# Shaping a minibinder interface against a DUF4258 protein

The target is a DUF4258 domain-containing protein, possibly represented here by a single domain. Its binding site spans strands and neighboring helices and loops, mixing hydrophobic side chains with positively charged ones.

Target sequence: MKKIEIIPIAKKKSEQRGIWEDWIKETINSPEQVVEGYGGRKVAHRKYILGDKEYLLRVIYEEKEELYVVVTTYRTSQIDRYWREEKDENRI

Starting binder, 63 residues: SPDATPEEEDELRQLVVDFYMEFEKQGGSSYQGFLDYVLRKAGKNFSRELIEYTVSNFFFDNQ

Folding the sequences together gives this model.
């Protein structure tokens, strides 16, 4: 299992946004989706319930050989905007 | 909200993080100073409206 590092700015912003480090780590280790991000980064998706509402946690990270590096993370209620409706390789 | 695709939003969101780290290294910390910085760096590639939206969300966490 790879180590997870959260860069200082991402840690600061996650704290300001009330995003628990346990949620960030769970999203990286057990994503519901992984989509392509910008510049070779990846975006891990996981849905969470907070205060009777469902949110998408988006964790933007770089994958290294022995390490995940979290660059930023945010929570959004606009799940359908970012949720990938991927037909798997031949339609499920 | 601005007229942008999710992909365009994600590209700028990631760039804004990188730009903020550069901005902080130069001693910058204010919202207006950072907005001006991003407008100079990315104004040719992204609309002013999208830059304002993205920077505001970064600073104030309006999502």
């Amino acid at each position: 299992m790879k180590k997870i590092e959260i860069i200082p700015i991402a840690k600061k912003k996650s704290e300001q946004r009330g995003i628990w480090e346990d949620w960030i780590k769970e999203t990286i280790n057990s994503p519901e989706q992984v989509v392509e991000g910008y510049g070779g980064r990846k975006v891990a998706h996981r849905k969470y319930i907070l205060g009777d509402k469902e949110y998408l946690l988006r964790v933007i990270y770089e994958e290294k050989e022995e390490l995940y590096v979290v660059v930023t993370t945010y929570r959004t209620s606009q799940i359908d905007r970012y949720w990938r409706e991927e037909k798997d390789e031949n339609r499920i | 909200s601005p007229d942008a695709t999710p992909e365009e939003e994600d590209e700028l969101r990631q760039l804004v993080v990188d730009f903020y780290m550069e901005f902080e290294k130069q001693g910058g910390s204010s919202y207006q100073g950072f907005l001006d910085y991003v407008l100079r760096k990315a104004g040719k590639n992204f609309s002013r409206e999208l830059i304002e939206y993205t920077v505001s969300n970064f600073f104030f966490d309006n999502q």

All structures and binding effects here come from computation, not measurement. Each variant changes the incumbent, the best binder so far, and is compared with it.

## The target's flanking helices

What does F58W do in the binder's third helix?

Prediction: Predicted binding is much weaker. Binder F58 rests against target I9 and K13, and its backbone hydrogen-bonds to target K13 and R17. The variant cannot be placed reliably, so poor accommodation of the larger ring is only an inference.

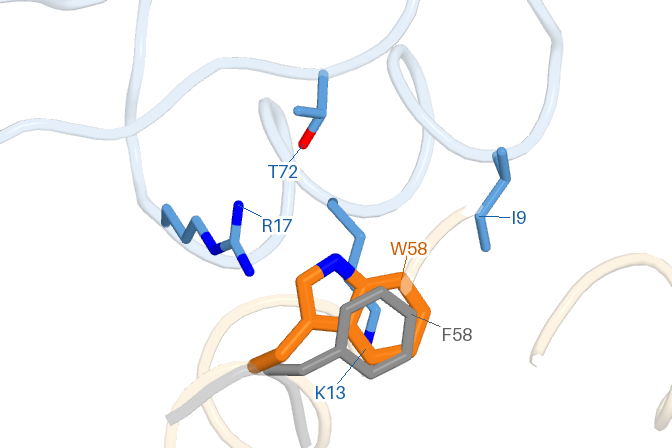
F58W overlaid on the incumbent's pose near target I9, K13, R17 and T72, with the old side chain gray, the new one orange and target residues blue. The close-ups each come from a single predicted structure, whose polar contacts are dashed; the text goes by what most predictions agree on, which may be fewer bonds.

How does E9M, in the first helix, fare?

Prediction: The change is computed to be unfavorable. Binder E9 makes a salt bridge with target R81 and a hydrogen bond to target Y82. Methionine cannot reproduce that polar pairing, a plausible cause, although its placement is uncertain.

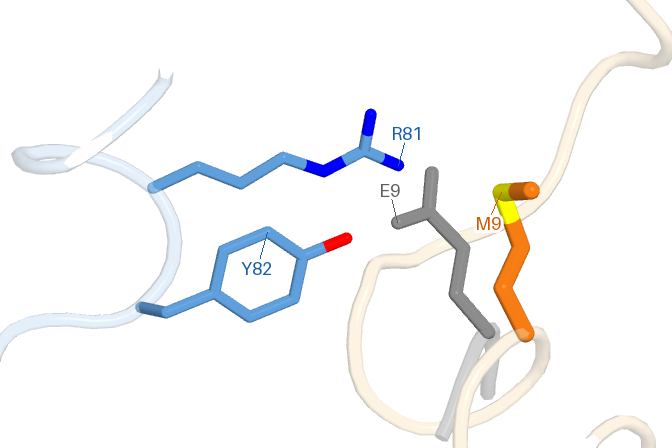
E9M beside target R81 and Y82.

What follows from P6E, early in that helix?

Prediction: Predicted affinity decreases. Binder P6 lies against target R81 and Y82. Glutamate might seem suited to a nearby arginine, but no dependable pose supports such a pairing.

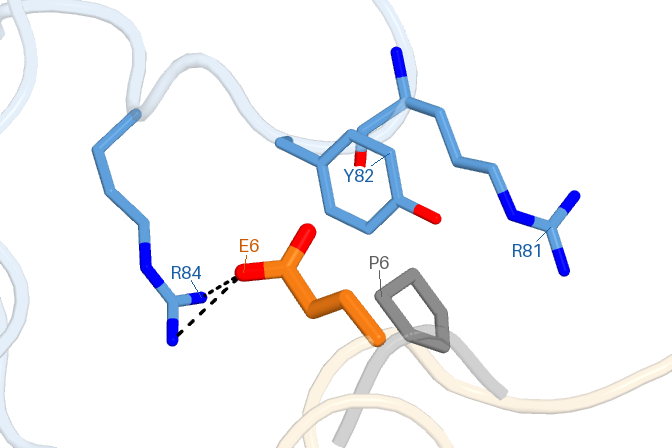
P6E with target R81, Y82 and R84.

Does Q63S, at the binder's C-terminus, matter?

Prediction: Predicted binding is about the same, and the incumbent stays. Either residue only grazes target R75. Contacts shift elsewhere, with binder V17 meeting target V71 and binder M21 leaving target I9, for example, to no clear net effect.

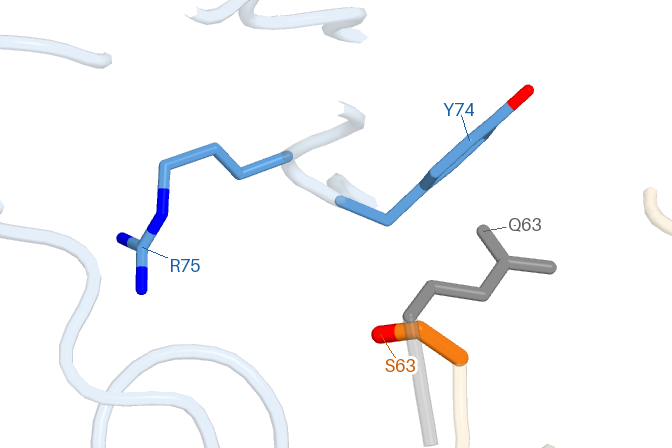
Q63S near target Y74 and R75.

What happens with P6R?

Prediction: The modelled interaction gets weaker, and the pose is uncertain. Since both charges fare worse than proline, its compact ring or constrained backbone probably suits the spot beside target R81 and Y82.

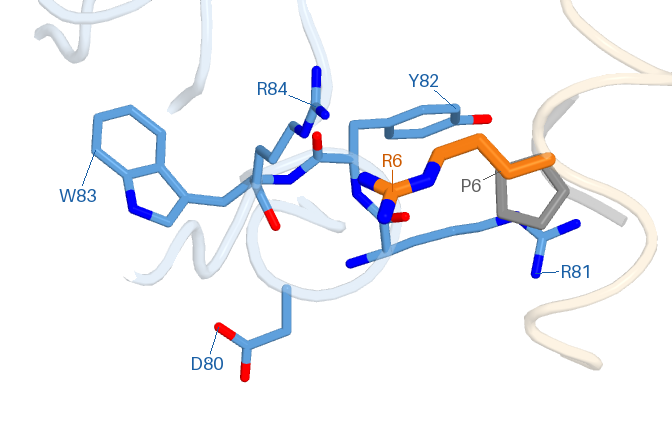
P6R overlaid on the incumbent's pose near target R81, Y82 and R84.

What does D61G do in the binder's C-terminal loop?

Prediction: It is predicted to strengthen binding and is carried forward. Binder D61 had packing and a salt bridge with target R17, whereas glycine only brushes target Q16 and R17. However, binder Q63 gains a backbone hydrogen bond to target R17, and binder V17 meets target V71. Glycine's flexibility may let the tail settle better.

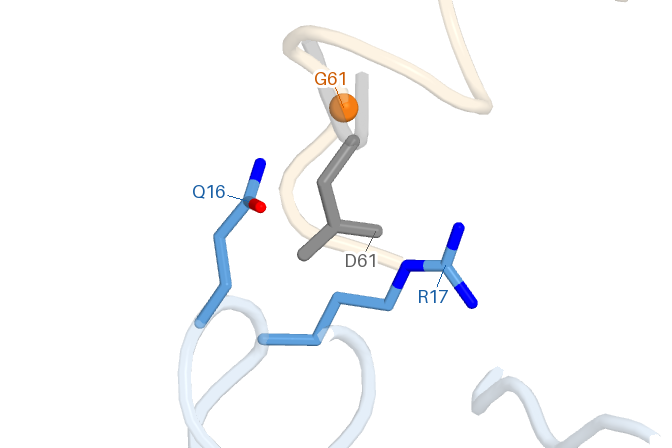
D61G beside target Q16 and R17.

## The target's strands and their surroundings

How does Q14V, midway along the first helix, fare?

Prediction: Predicted affinity increases, making this variant the incumbent. Binder Q14 contacted target Y38 and I60 and hydrogen-bonded to that tyrosine's backbone. Valine instead nestles against target R41, I60 and V71, while binder D10 also reaches target I60. Better nonpolar packing may outweigh the losses, which include binder V17's contacts with target V71 and T72 and binder D18's salt bridge with target R41.

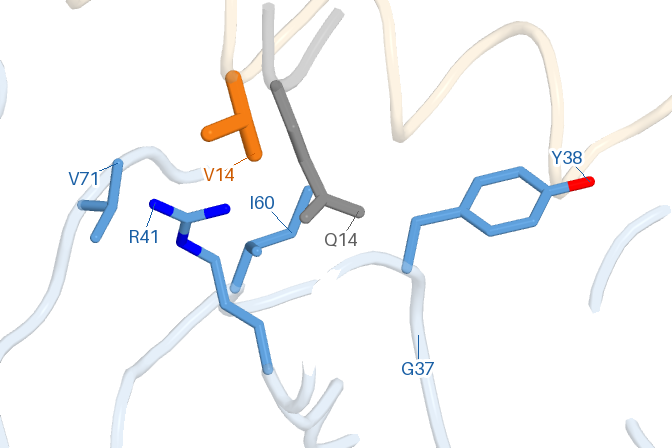
Q14V among target Y38, R41, I60 and V71.

What comes of P6T+E7Q+D10N+Y20H, all in the first helix?

Prediction: Predicted binding is far weaker. In the incumbent, binder P6 leans on target R81 and Y82, binder E7 skims target Y38, binder D10 pairs with target R58, and binder Y20 meets target I9. Neutral asparagine cannot keep the salt bridge, but without a reliable pose or separate variants, the loss cannot be apportioned.

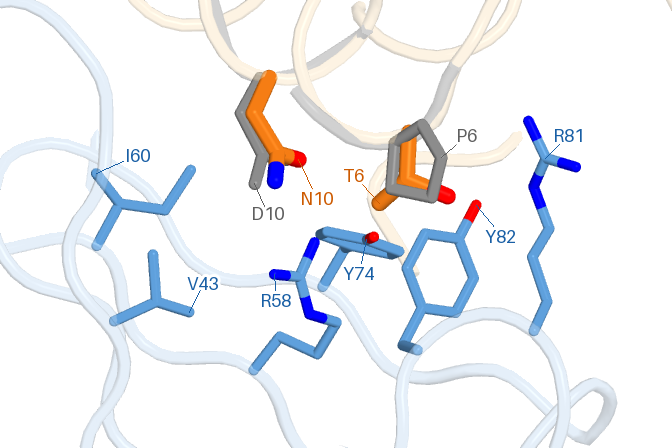
D10N+P6T overlaid on the incumbent's pose near target R58, I60, R81 and Y82.

What does F58W do now that the binder carries G61 and V14?

Prediction: The modelled interaction gets weaker. Tryptophan preserves the packing against target I9 and K13 and the backbone hydrogen bond to the latter, and binder V17 regains target T72. These contacts do not explain the decline.

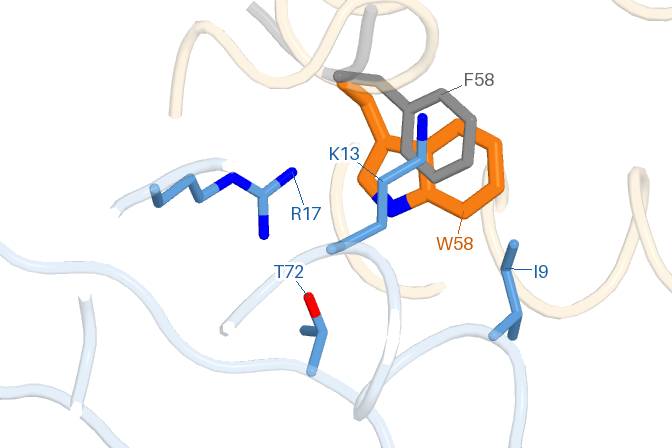
F58W with target I9, K13, R17 and T72.

How does E7L+E11D+F58L+N62L compare?

Prediction: Predicted affinity decreases sharply. The changes shorten binder E11, which lay against target Y38, and remove the aromatic ring beside target I9 and K13. Binder E7 and loop residue N62 had only glancing contacts. Lost packing is plausible, but the pose is unresolved and no change is isolated.

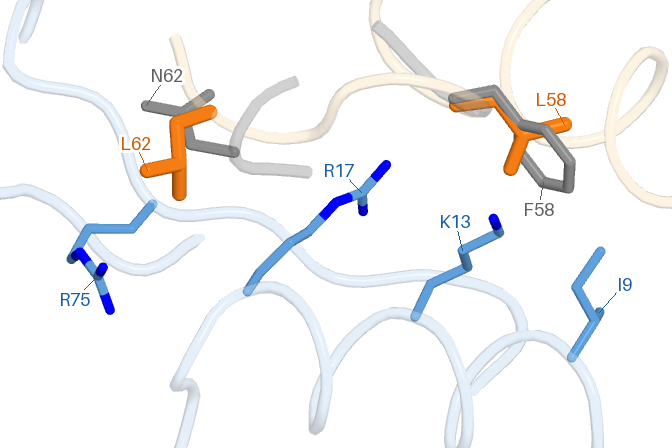
F58L+N62L near target I9, K13, R17 and R75.

What about D10S+M21L+N57R+G61Y?

Prediction: The combination is computed to be highly unfavorable, with no trustworthy pose. Serine cannot keep binder D10's salt bridge to target R58, and M21L reshapes a side chain that met target I9. N57R and G61Y add positive charge and bulk near target R17. Any of these could contribute.

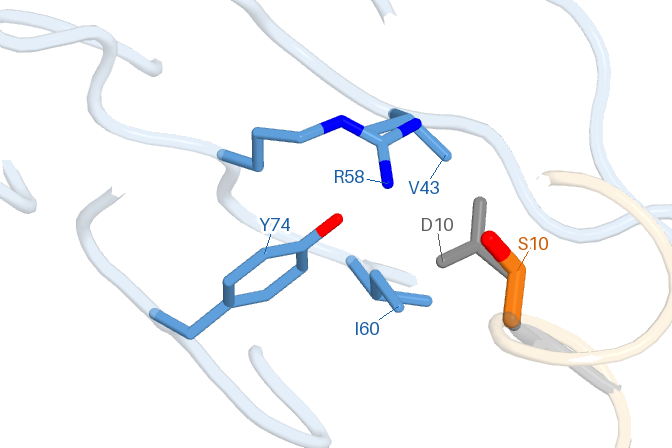
D10S overlaid on the incumbent's pose among target V43, R58, I60 and Y74.

## Around the target's arginines and lysines

What does T5E do in the binder's N-terminal loop?

Prediction: It is predicted to weaken binding. Threonine and glutamate both make only marginal contact with target R81, so the added charge earns no salt bridge. The contacts leave the loss unexplained.

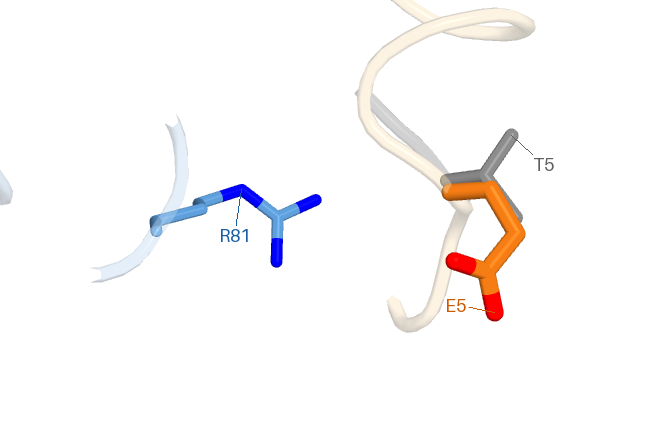
T5E beside target R81.

And T5W at the same position?

Prediction: Predicted binding is much weaker. Tryptophan also merely grazes target R81. Threonine just before a helix often caps it, so both replacements might disturb the start of the binder's first helix, though the contacts do not show this.

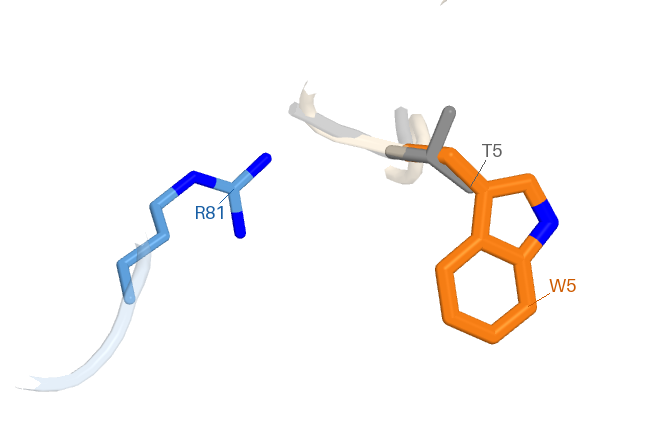
T5W beside target R81.

What follows from D18E in the first helix?

Prediction: The modelled interaction gets stronger, and the change is kept. Binder D18 scarcely reaches target R41 in the incumbent, while glutamate forms a salt bridge with it. The extra methylene probably supplies the reach to restore the pairing lost with Q14V.

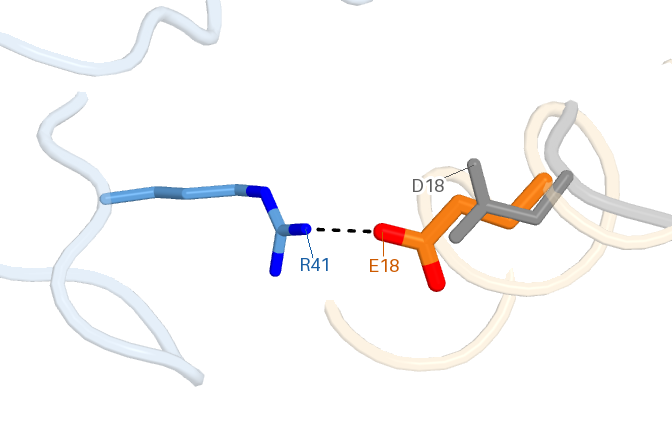
D18E with target R41.

How does F59W, in the third helix, fare?

Prediction: Predicted affinity is essentially unchanged, so the incumbent stays. A faint contact with target K13 becomes a backbone hydrogen bond, without evident benefit.

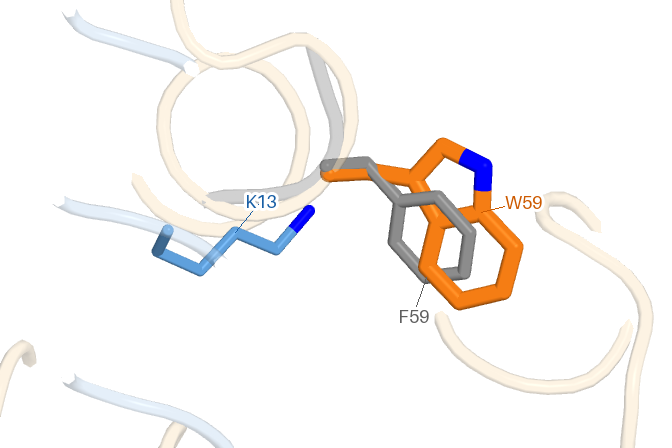
F59W near target K13.

What does R13A+V14Q+N57D+G61D do?

Prediction: It is predicted to weaken binding greatly. Binder D57 and D61 both form salt bridges with target R17, but binder F58 and Q63 lose their backbone hydrogen bonds to it. R13A removes a like charge near target R58 yet sacrifices a hydrogen bond to target Y74. Binder Q14 still contacts target R41 and I60. Reversing two earlier gains may contribute, although individual effects cannot be separated.

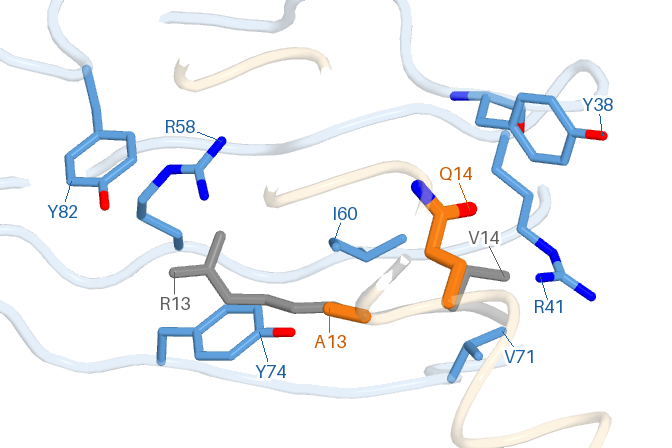
V14Q+R13A among target R41, R58, I60 and Y74.

What happens with F58E?

Prediction: Predicted affinity decreases steeply. Glutamate gains a salt bridge with target R17 but gives up the packing against target I9 and K13, and binder V14 loses target I60. A charge pair apparently cannot replace phenylalanine's nonpolar fit.

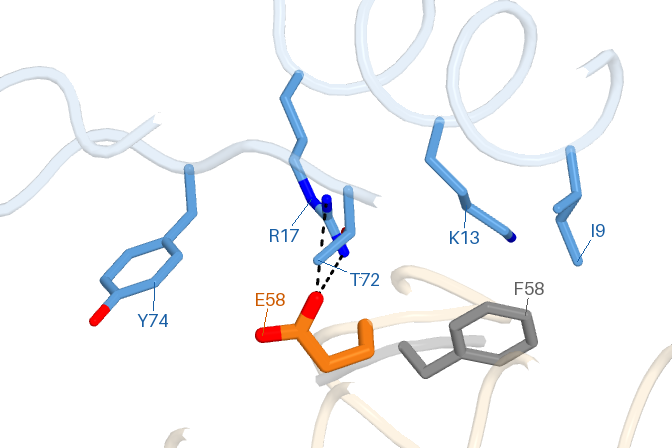
F58E with target I9, K13 and R17.

How does S1Q+E7Y+E11K+F59W compare?

Prediction: Predicted binding is stronger, and all four changes are kept. At the N-terminus, previously unengaged, binder Q1 hydrogen-bonds to target Q78. E7Y trades a salt bridge with target R84 for packing against target G37 and Y38, a surface that may suit a flat ring. Binder K11 retains contact with target Y38. Binder W59 gains a backbone hydrogen bond to target K13, while binder F58 loses its own to target R17. F59W alone made little difference, and no single change can be credited.

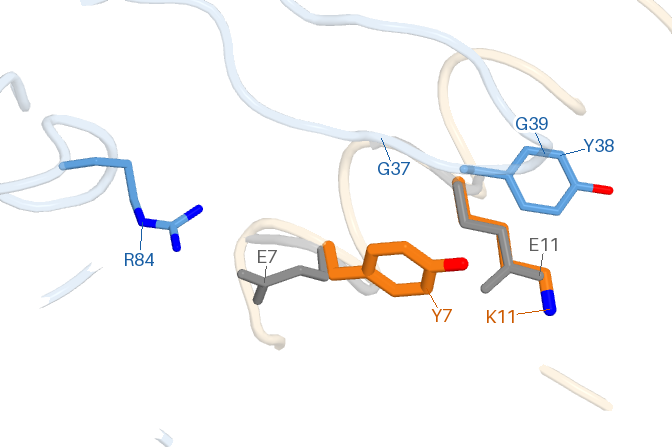
E7Y+E11K near target G37, Y38, G39 and R84.

## The whole interface

The best design overall carries S1Q+E7Y+E11K+Q14V+D18E+F59W+D61G. Its interface is modelled with confidence, and its predicted binding is far stronger than the starting design's.

Final sequence: QPDATPYEEDKLRVLVVEFYMEFEKQGGSSYQGFLDYVLRKAGKNFSRELIEYTVSNFWFGNQ

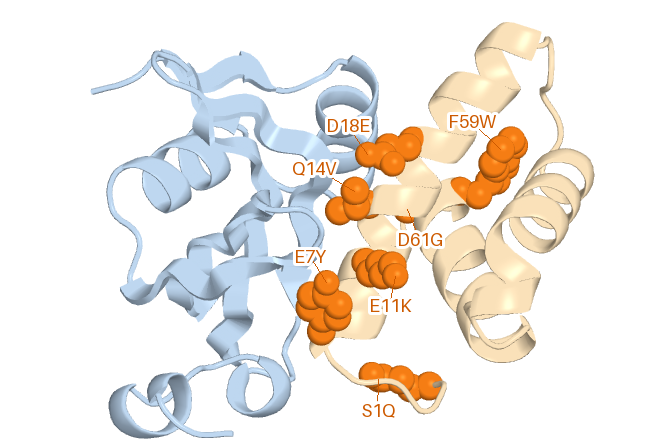
The final complex, with the target pale blue, the binder pale orange and side chains that differ from the start as orange spheres.

The predictions favor a first helix that combines nonpolar packing with acids able to reach the target's arginines. Binder E9, D10 and E18 pair with target R81, R58 and R41, respectively. Compact, hydrophobic binder V14 sits against target I60 and V71, while binder Y7, K11 and L15 gather around target Y38. Binder R13 hydrogen-bonds to target Y74, and binder Y20 and M21 cover target I9, though none of these three was changed alone.

Toward the binder's ends, the predictions favor keeping T5 and P6, phenylalanine at position 58 against target I9 and K13, and glycine at 61. They disfavor glutamate or tryptophan at binder positions 5 and 58, either charge at 6, and methionine at 9. They also argue against adding acids simply because the site is positive: a new salt bridge can accompany weaker predicted binding when packing or backbone hydrogen bonds are lost.